# Side-chain choices in a minibinder against ribosome-binding factor A

How can a small protein cover a greasy patch while accommodating the charges around it? This site on bacterial ribosome-binding factor A mixes exposed nonpolar side chains with acidic and basic ones, and the binder has 64 residues with which to meet them. All structures and outcomes here are computed predictions, untested by experiment.

Target sequence: MPREFSRASRVSEVIQREVAVIIQKEMQDPRVADVTITYTKMSRDMSTARVHFIRPGDEQAIKDTLRVLKKAAGFIRHELAGRVDLRYIPNIRFFYDASVERGRHVTELIDQAMSRDPSRDESGE

Starting binder: GREELFRRLDEIFKEMFGSLFWAERFRREMERLGGNYTEENVRRVLTEYGVEEKEIEEFLELLQ

Folding the sequences together gives this model.
Amino acid sequence: MPREFSRASRVSEVIQREVAVIIQKEMQDPRVADVTITYTKMSRDMSTARVHFIRPGDEQAIKDTLRVLKKAAGFIRHELAGRVDLRYIPNIRFFYDASVERGRHVTELIDQAMSRDPSRDESGE
Amino acid sequence: GREELFRRLDEIFKEMFGSLFWAERFRREMERLGGNYTEENVRRVLTEYGVEEKEIEEFLELLQ
Repeated sequence: MPREFSRASRVSEVIQREVAVIIQKEMQDPRVADVTITYTKMSRDMSTARVHFIRPGDEQAIKDTLRVLKKAAGFIRHELAGRVDLRYIPNIRFFYDASVERGRHVTELIDQAMSRDPSRDESGE
Repeated sequence: GREELFRRLDEIFKEMFGSLFWAERFRREMERLGGNYTEENVRRVLTEYGVEEKEIEEFLELLQ
């Protein structure tokens, strides 16, 4: 951890925190009301912040949320520029964090199979 | 009139972008440019907010 603390990590942390606030305060819309940002990662050139989220609900709810967030990304970036002390505000892109769903899906398959090799899961890489 | 236009803008912003607050900002910017809601001016302002071309076209269709 100490050697890997970087400006990219600091910037992503600031972006994540403020984007969450913007979504909750500026976008009072049921389609984004239950969004939880799980992690944010900067592109190598620091031009883009890749914001990953989860939310409860079915696939359609996730699609509706993603559609609204993708369309609003420019306005969210514009709001962000007034809230953070950064010289350059990255473009914002939203992605659904499928890692939670993948883990849940794997658990369901294991329960159905009962005899699957559970602790030697190659997908755990 | 203007009241109908602003009501439609509010509806479009709520549906497309999930925020009536941004509708107010958009309207303020359009009025600073002279208050003419032509396709050219709308496109210009939405582009400044980083709205993608596909969404700009959707916005313009809804405004018709």

At the start, binder F13, F17, W22, Y49 and V51 gather around target F75. Binder E15, R25 and E58 form salt bridges with target R31, E79 and K71, respectively.

Each mutant is compared with the parent sequence, the best design so far, and its changes are carried forward only if it ranks higher. All changes are in the binder.

## G18I

Problem: What happens when a loop glycine becomes isoleucine?

Solution: The change is predicted to destabilize the complex. Binder G18 lightly brushes target E26 through D29, R31 and V68. The mutant has no reliable placement, but a branched side chain may crowd this spot or restrict the loop.

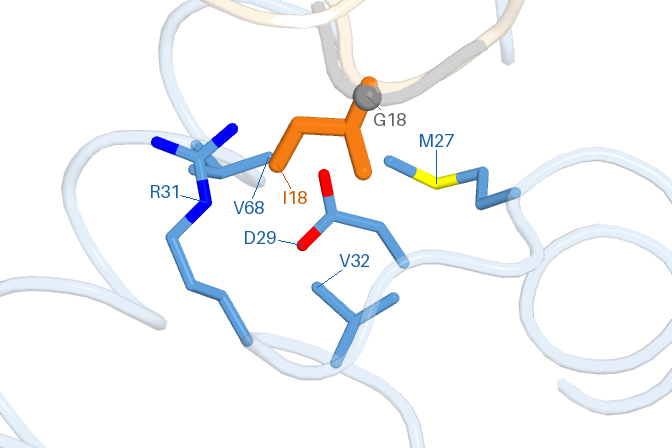
G18I overlaid on the parent pose, with the old residue gray, the new one orange, and target M27, D29, R31 and V68 blue. These views use one predicted model apiece and draw its polar contacts as dashes; the discussion ignores those that don't recur across predictions.

## F17Y and E58M

Problem: How does the binder fare with tyrosine at 17 and methionine at 58?

Solution: This pair is predicted to destabilize the complex. In the parent, F17 lies against target K71 and F75, and E58 pairs with that lysine. The new contacts are uncertain; burying a hydroxyl or losing the charge could each be responsible.

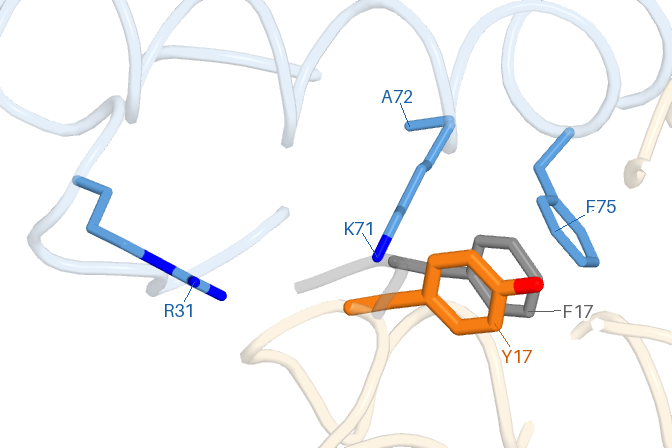
F17Y beside target R31, K71, A72 and F75.

## F17Q and V51F

Problem: What follows from glutamine at 17 and phenylalanine at 51?

Solution: Strong destabilization is predicted. Both original residues touch target F75, from helix 1 and a loop, respectively. No dependable pose emerges, perhaps because glutamine removes nonpolar surface or the new ring overfills valine's space.

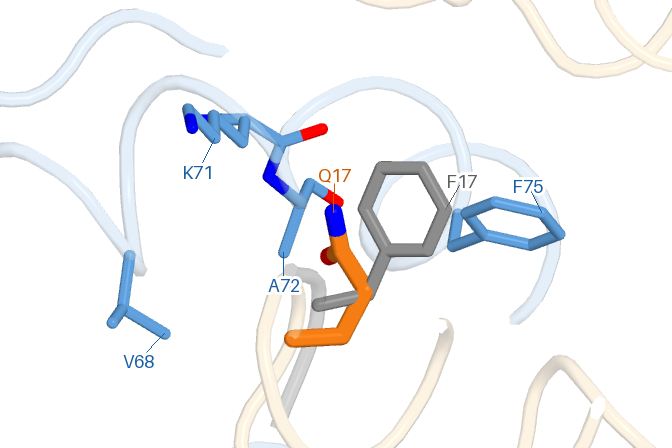
F17Q overlaid on the parent pose near target K71, A72 and F75.

## Y49F

Problem: What is the effect of removing a tyrosine hydroxyl in helix 3?

Solution: It is predicted to destabilize the complex greatly. Binder Y49 rests against target F75 and H78, whereas the mutant cannot be placed with confidence. Those contacts do not explain the loss, since phenylalanine keeps the ring.

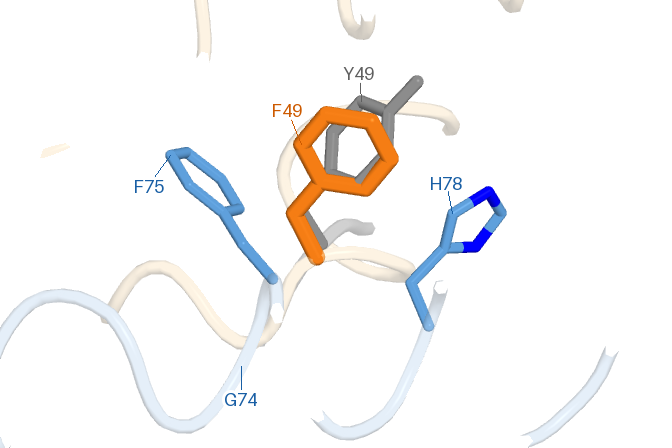
Y49F beside target G74, F75 and H78.

## Y49E and E55Q

Problem: How do glutamate at 49 and glutamine at 55 compare with the parent sequence?

Solution: Together they are predicted to destabilize the complex severely. The ring that meets target F75 and H78 disappears, as does a negative charge beside target K71. Either loss may matter, and the new arrangement is unresolved.

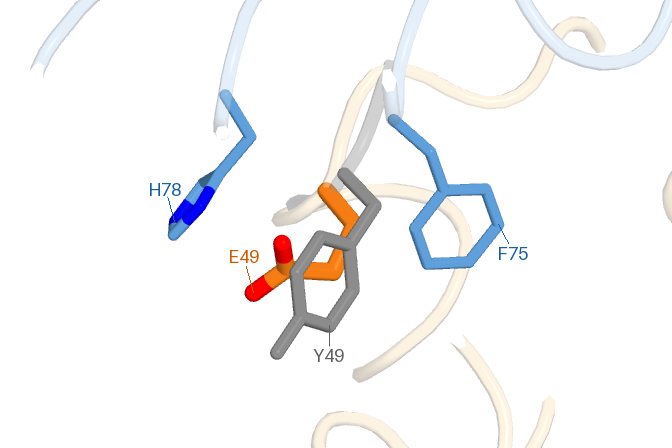
Y49E overlaid on the parent pose near target F75 and H78.

## K14Q and F17Q

Problem: What do two glutamines in helix 1 do?

Solution: The predicted complex is far less stable, with no trustworthy pose. Binder K14 hydrogen-bonds to target R31 through its backbone, which glutamine could also do. Losing the F17 ring from target K71 and F75 seems the likelier cause, though neither change is tested alone.

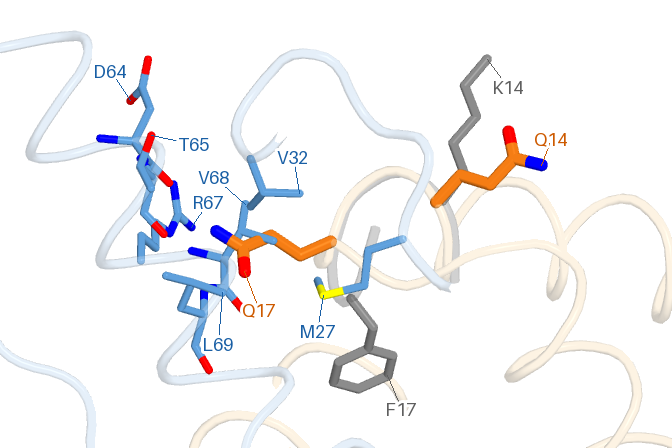
K14Q and F17Q overlaid on the parent pose near target M27, V32 and V68.

## S19A and E58Q

Problem: Where does a mutant with alanine at 19 and glutamine at 58 rank?

Solution: It is predicted to destabilize the complex. Binder S19 hydrogen-bonds to the backbone of target E26, and binder E58 pairs with target K71. Removing the hydroxyl and the charge plausibly weakens these links, although the mutant's contacts are uncertain.

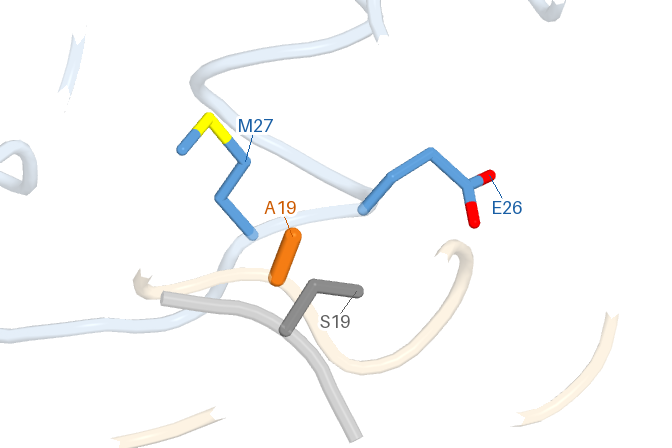
S19A beside target E26 and M27.

## W22F

Problem: How does the complex respond to a smaller aromatic ring in helix 2?

Solution: The change is predicted to stabilize the complex, and it enters the parent sequence. Binder W22 touches target M27, A72, F75, I76 and E79, hydrogen-bonding to the last; F22 keeps only M27, F75 and I76. Meanwhile, binder F17, S19 and F21 gain contact with target A72, M27 and E79, respectively, suggesting that the neighbours settle closer.

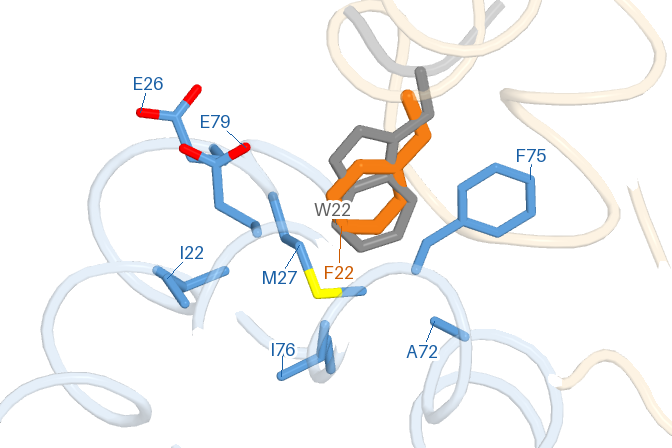
W22F among target M27, A72, F75, I76 and E79.

## F22L

Problem: What happens with leucine at the same position?

Solution: Leucine is predicted to destabilize the complex sharply. Binder F22 covers target M27, F75 and I76, while the mutant finds no convincing placement. Hydrophobicity alone seems insufficient, and this hollow probably needs a broad, flat ring.

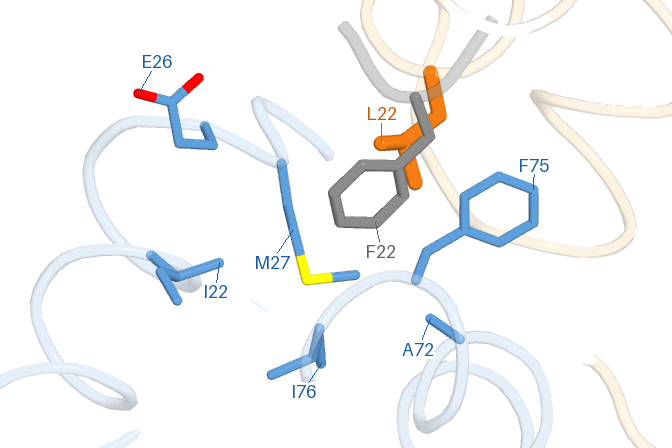
F22L among target M27, F75 and I76.

## F22L and L46W

Problem: What if leucine at 22 comes with tryptophan at 46?

Solution: A large destabilization is predicted. Binder F22 and L46 both touch target F75 in the parent, and the mutant's pose is doubtful. A ring added to helix 3 apparently cannot replace the one removed from helix 2.

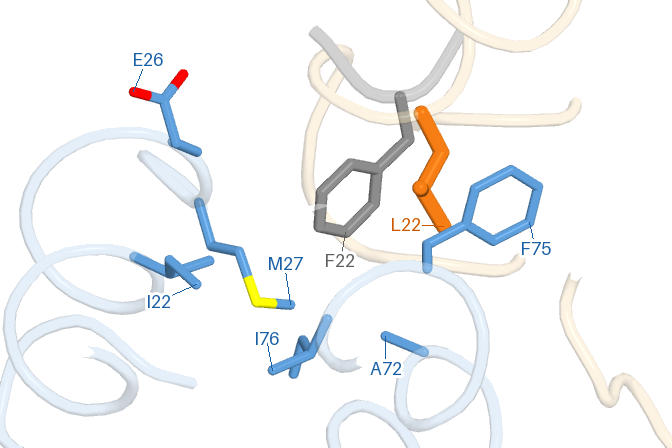
F22L overlaid on the parent pose near target M27, F75 and I76.

## F22W and E55D

Problem: How does tryptophan at 22 fare alongside a shorter acid at 55?

Solution: The pair is predicted to stabilize the complex, and both changes are carried forward. Compared with phenylalanine, W22 adds contact with target E26 and A72. Binder E55 only leans on target K71, whereas D55 also forms a salt bridge with it. This mutant differs from the lower-ranked starting binder solely by E55D, so aspartate accounts for that gain, possibly by positioning its charge better.

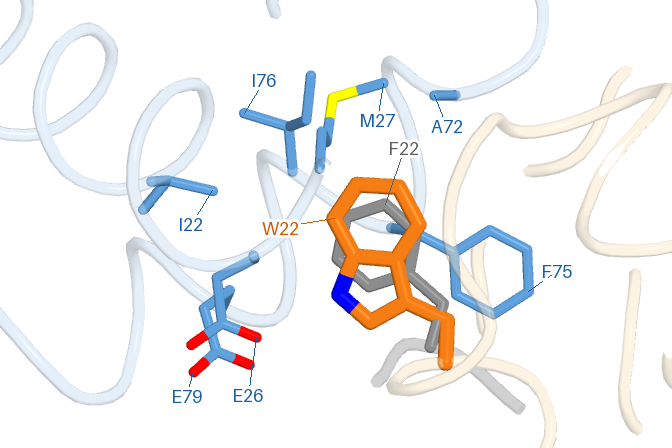
F22W among target E26, M27, A72, F75 and I76.

## F13I and E58V

Problem: What do branched aliphatic residues do at 13 and 58?

Solution: They are predicted to destabilize the complex greatly. The binder gives up a ring against target F75 and an acid paired with target K71. Both replacements also tend to suit helices less well, but without a reliable pose the cause stays open.

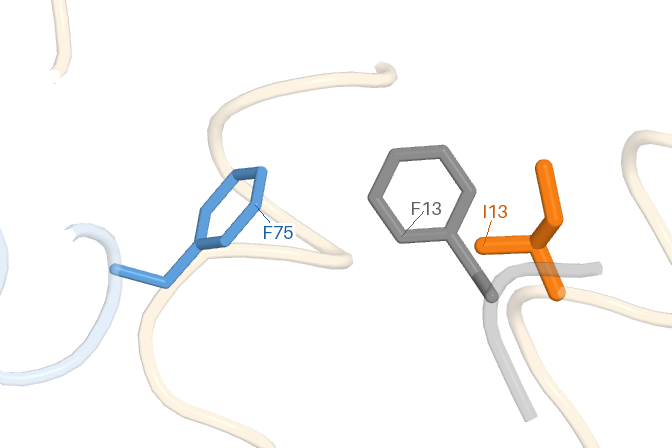
F13I overlaid on the parent pose near target F75.

## R25P and E58D

Problem: What results from proline at 25 and aspartate at 58?

Solution: The complex is predicted to be much less stable. Binder R25 and E58 form salt bridges with target E79 and K71, but neither replacement holds a steady contact. The bridge from binder E15 to target R31 also goes. Proline may distort helix 2, and aspartate may fall short of the lysine.

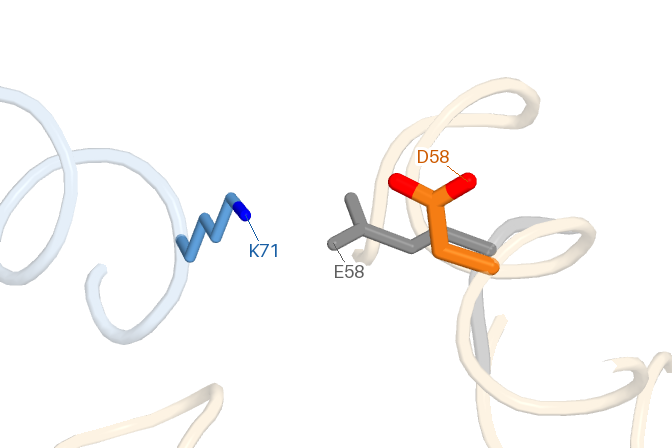
E58D beside target K71.

## F13M

Problem: How does a flexible methionine compare with the ring at 13?

Solution: It is predicted to destabilize the complex strongly. Like F13, M13 touches target F75, but other contacts shift. Binder S19 moves its hydrogen bond from the backbone of target E26 to that of M27, binder W22 trades target A72 for I22, and binder F21 gains target E79. The rigid ring may help keep the whole interface aligned.

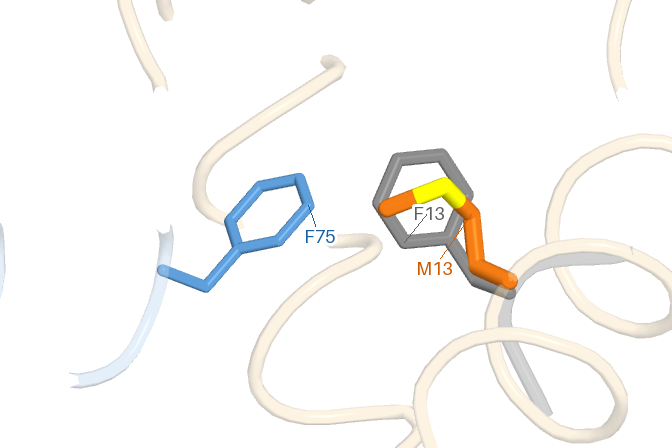
F13M beside target F75.

## S19Q

Problem: What is the effect of a longer polar side chain at loop position 19?

Solution: Severe destabilization is predicted. Q19 keeps serine's hydrogen bond to the target E26 backbone, and binder W22 gains one to target E79. However, binder F21 leaves target E26, and binder D55 loses its bridge to target K71. Making the same bond with a longer arm probably displaces the binder.

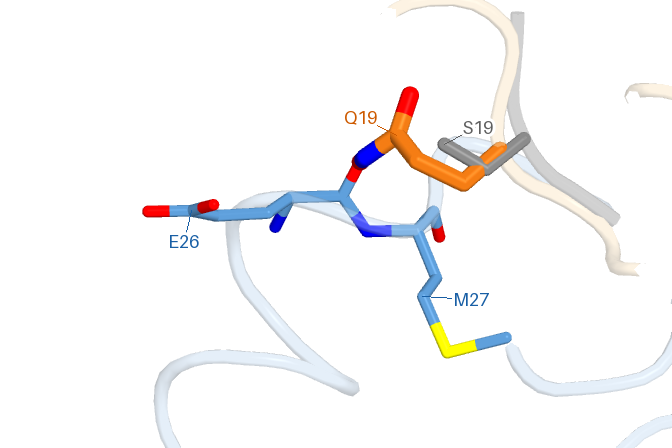
S19Q beside target E26 and M27.

## F13W and V51I

Problem: What happens when the nonpolar residues at 13 and 51 both grow?

Solution: These changes are predicted to destabilize the complex greatly. Both original side chains already touch target F75, so extra bulk may crowd it. The mutant's placement is too uncertain to confirm this.

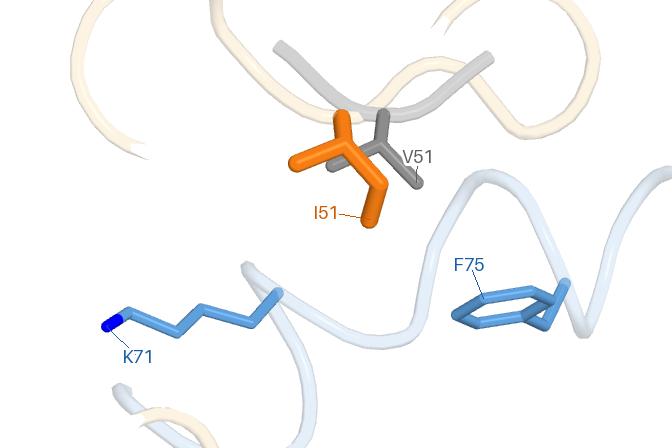
V51I beside target K71 and F75.

## G50A and D55Y

Problem: How does the binder fare with alanine at 50 and tyrosine at 55?

Solution: The prediction is a far less stable complex with no settled pose. Binder G50 grazes target G74, where a methyl group may not fit, and tyrosine cannot reproduce the salt bridge from binder D55 to target K71. The two effects cannot be separated.

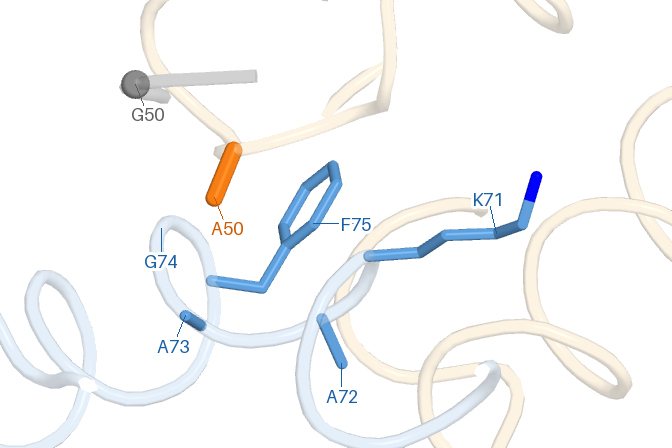
G50A overlaid on the parent pose near target K71, G74 and F75.

## F13I and Y49T

Problem: What follows from isoleucine at 13 and threonine at 49?

Solution: The pair is predicted to destabilize the complex severely. Two rings leave target F75, one of which also meets target H78. The new contacts are unresolved, but the smaller replacements probably cover this surface poorly.

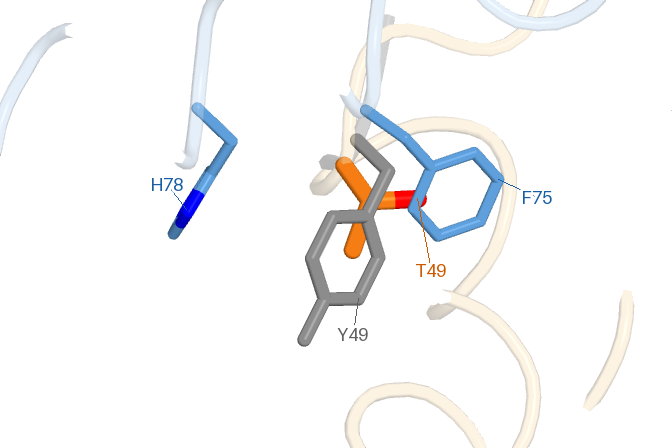
Y49T overlaid on the parent pose near target F75 and H78.

## G1S and L20V

Problem: What do serine at the N-terminus and valine in helix 2 do?

Solution: They are predicted to stabilize the complex, and both are kept. Neither position contacts the target steadily, before or after. Elsewhere, binder R25 gains a salt bridge with target E26, while binder D55 loses its bridge with target K71. The effect may be indirect, and the contacts do not reveal which change matters.

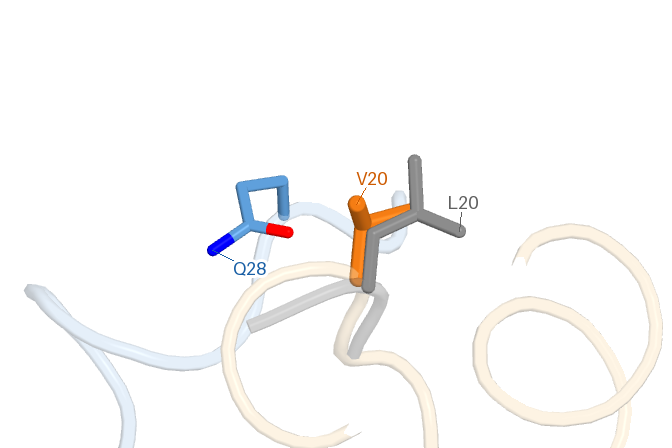
L20V with target Q28.

## What this target wants from a binder

The best design carries G1S, L20V and E55D, and is predicted to form a far more stable complex than the starting binder, with a confidently modelled interface.

Final binder: SREELFRRLDEIFKEMFGSVFWAERFRREMERLGGNYTEENVRRVLTEYGVEEKDIEEFLELLQ

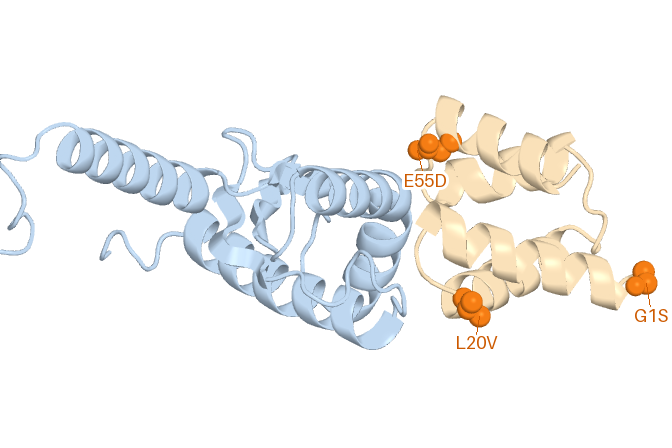
The final complex, with the target pale blue, the binder pale orange, and side chains that differ from the start as orange spheres.

The predictions favor a largely aromatic cradle around target F75, built from binder F13, F17, Y49 and V51. Binder position 22 needs a ring, either tryptophan or phenylalanine, to span target M27, F75 and I76.

At the rim, they favor complementary charges: binder E15 for target R31, binder R25 for target E26 and E79, and binder E58 for target K71. Aspartate is preferred to glutamate at binder position 55, although its salt bridge does not persist in the best design. The binder's loops do best with small residues, namely G18, S19 and, less certainly, G50.

The predictions argue against replacing the cradle's rings with aliphatic or polar side chains, removing the Y49 hydroxyl, or enlarging loop residues close to the target. Mutants that alter binder R25 or E58 also rank lower, though each carries a second change. Keeping a residue's own contact is not enough, as F13M and S19Q show: a side chain should also leave its neighbours well placed.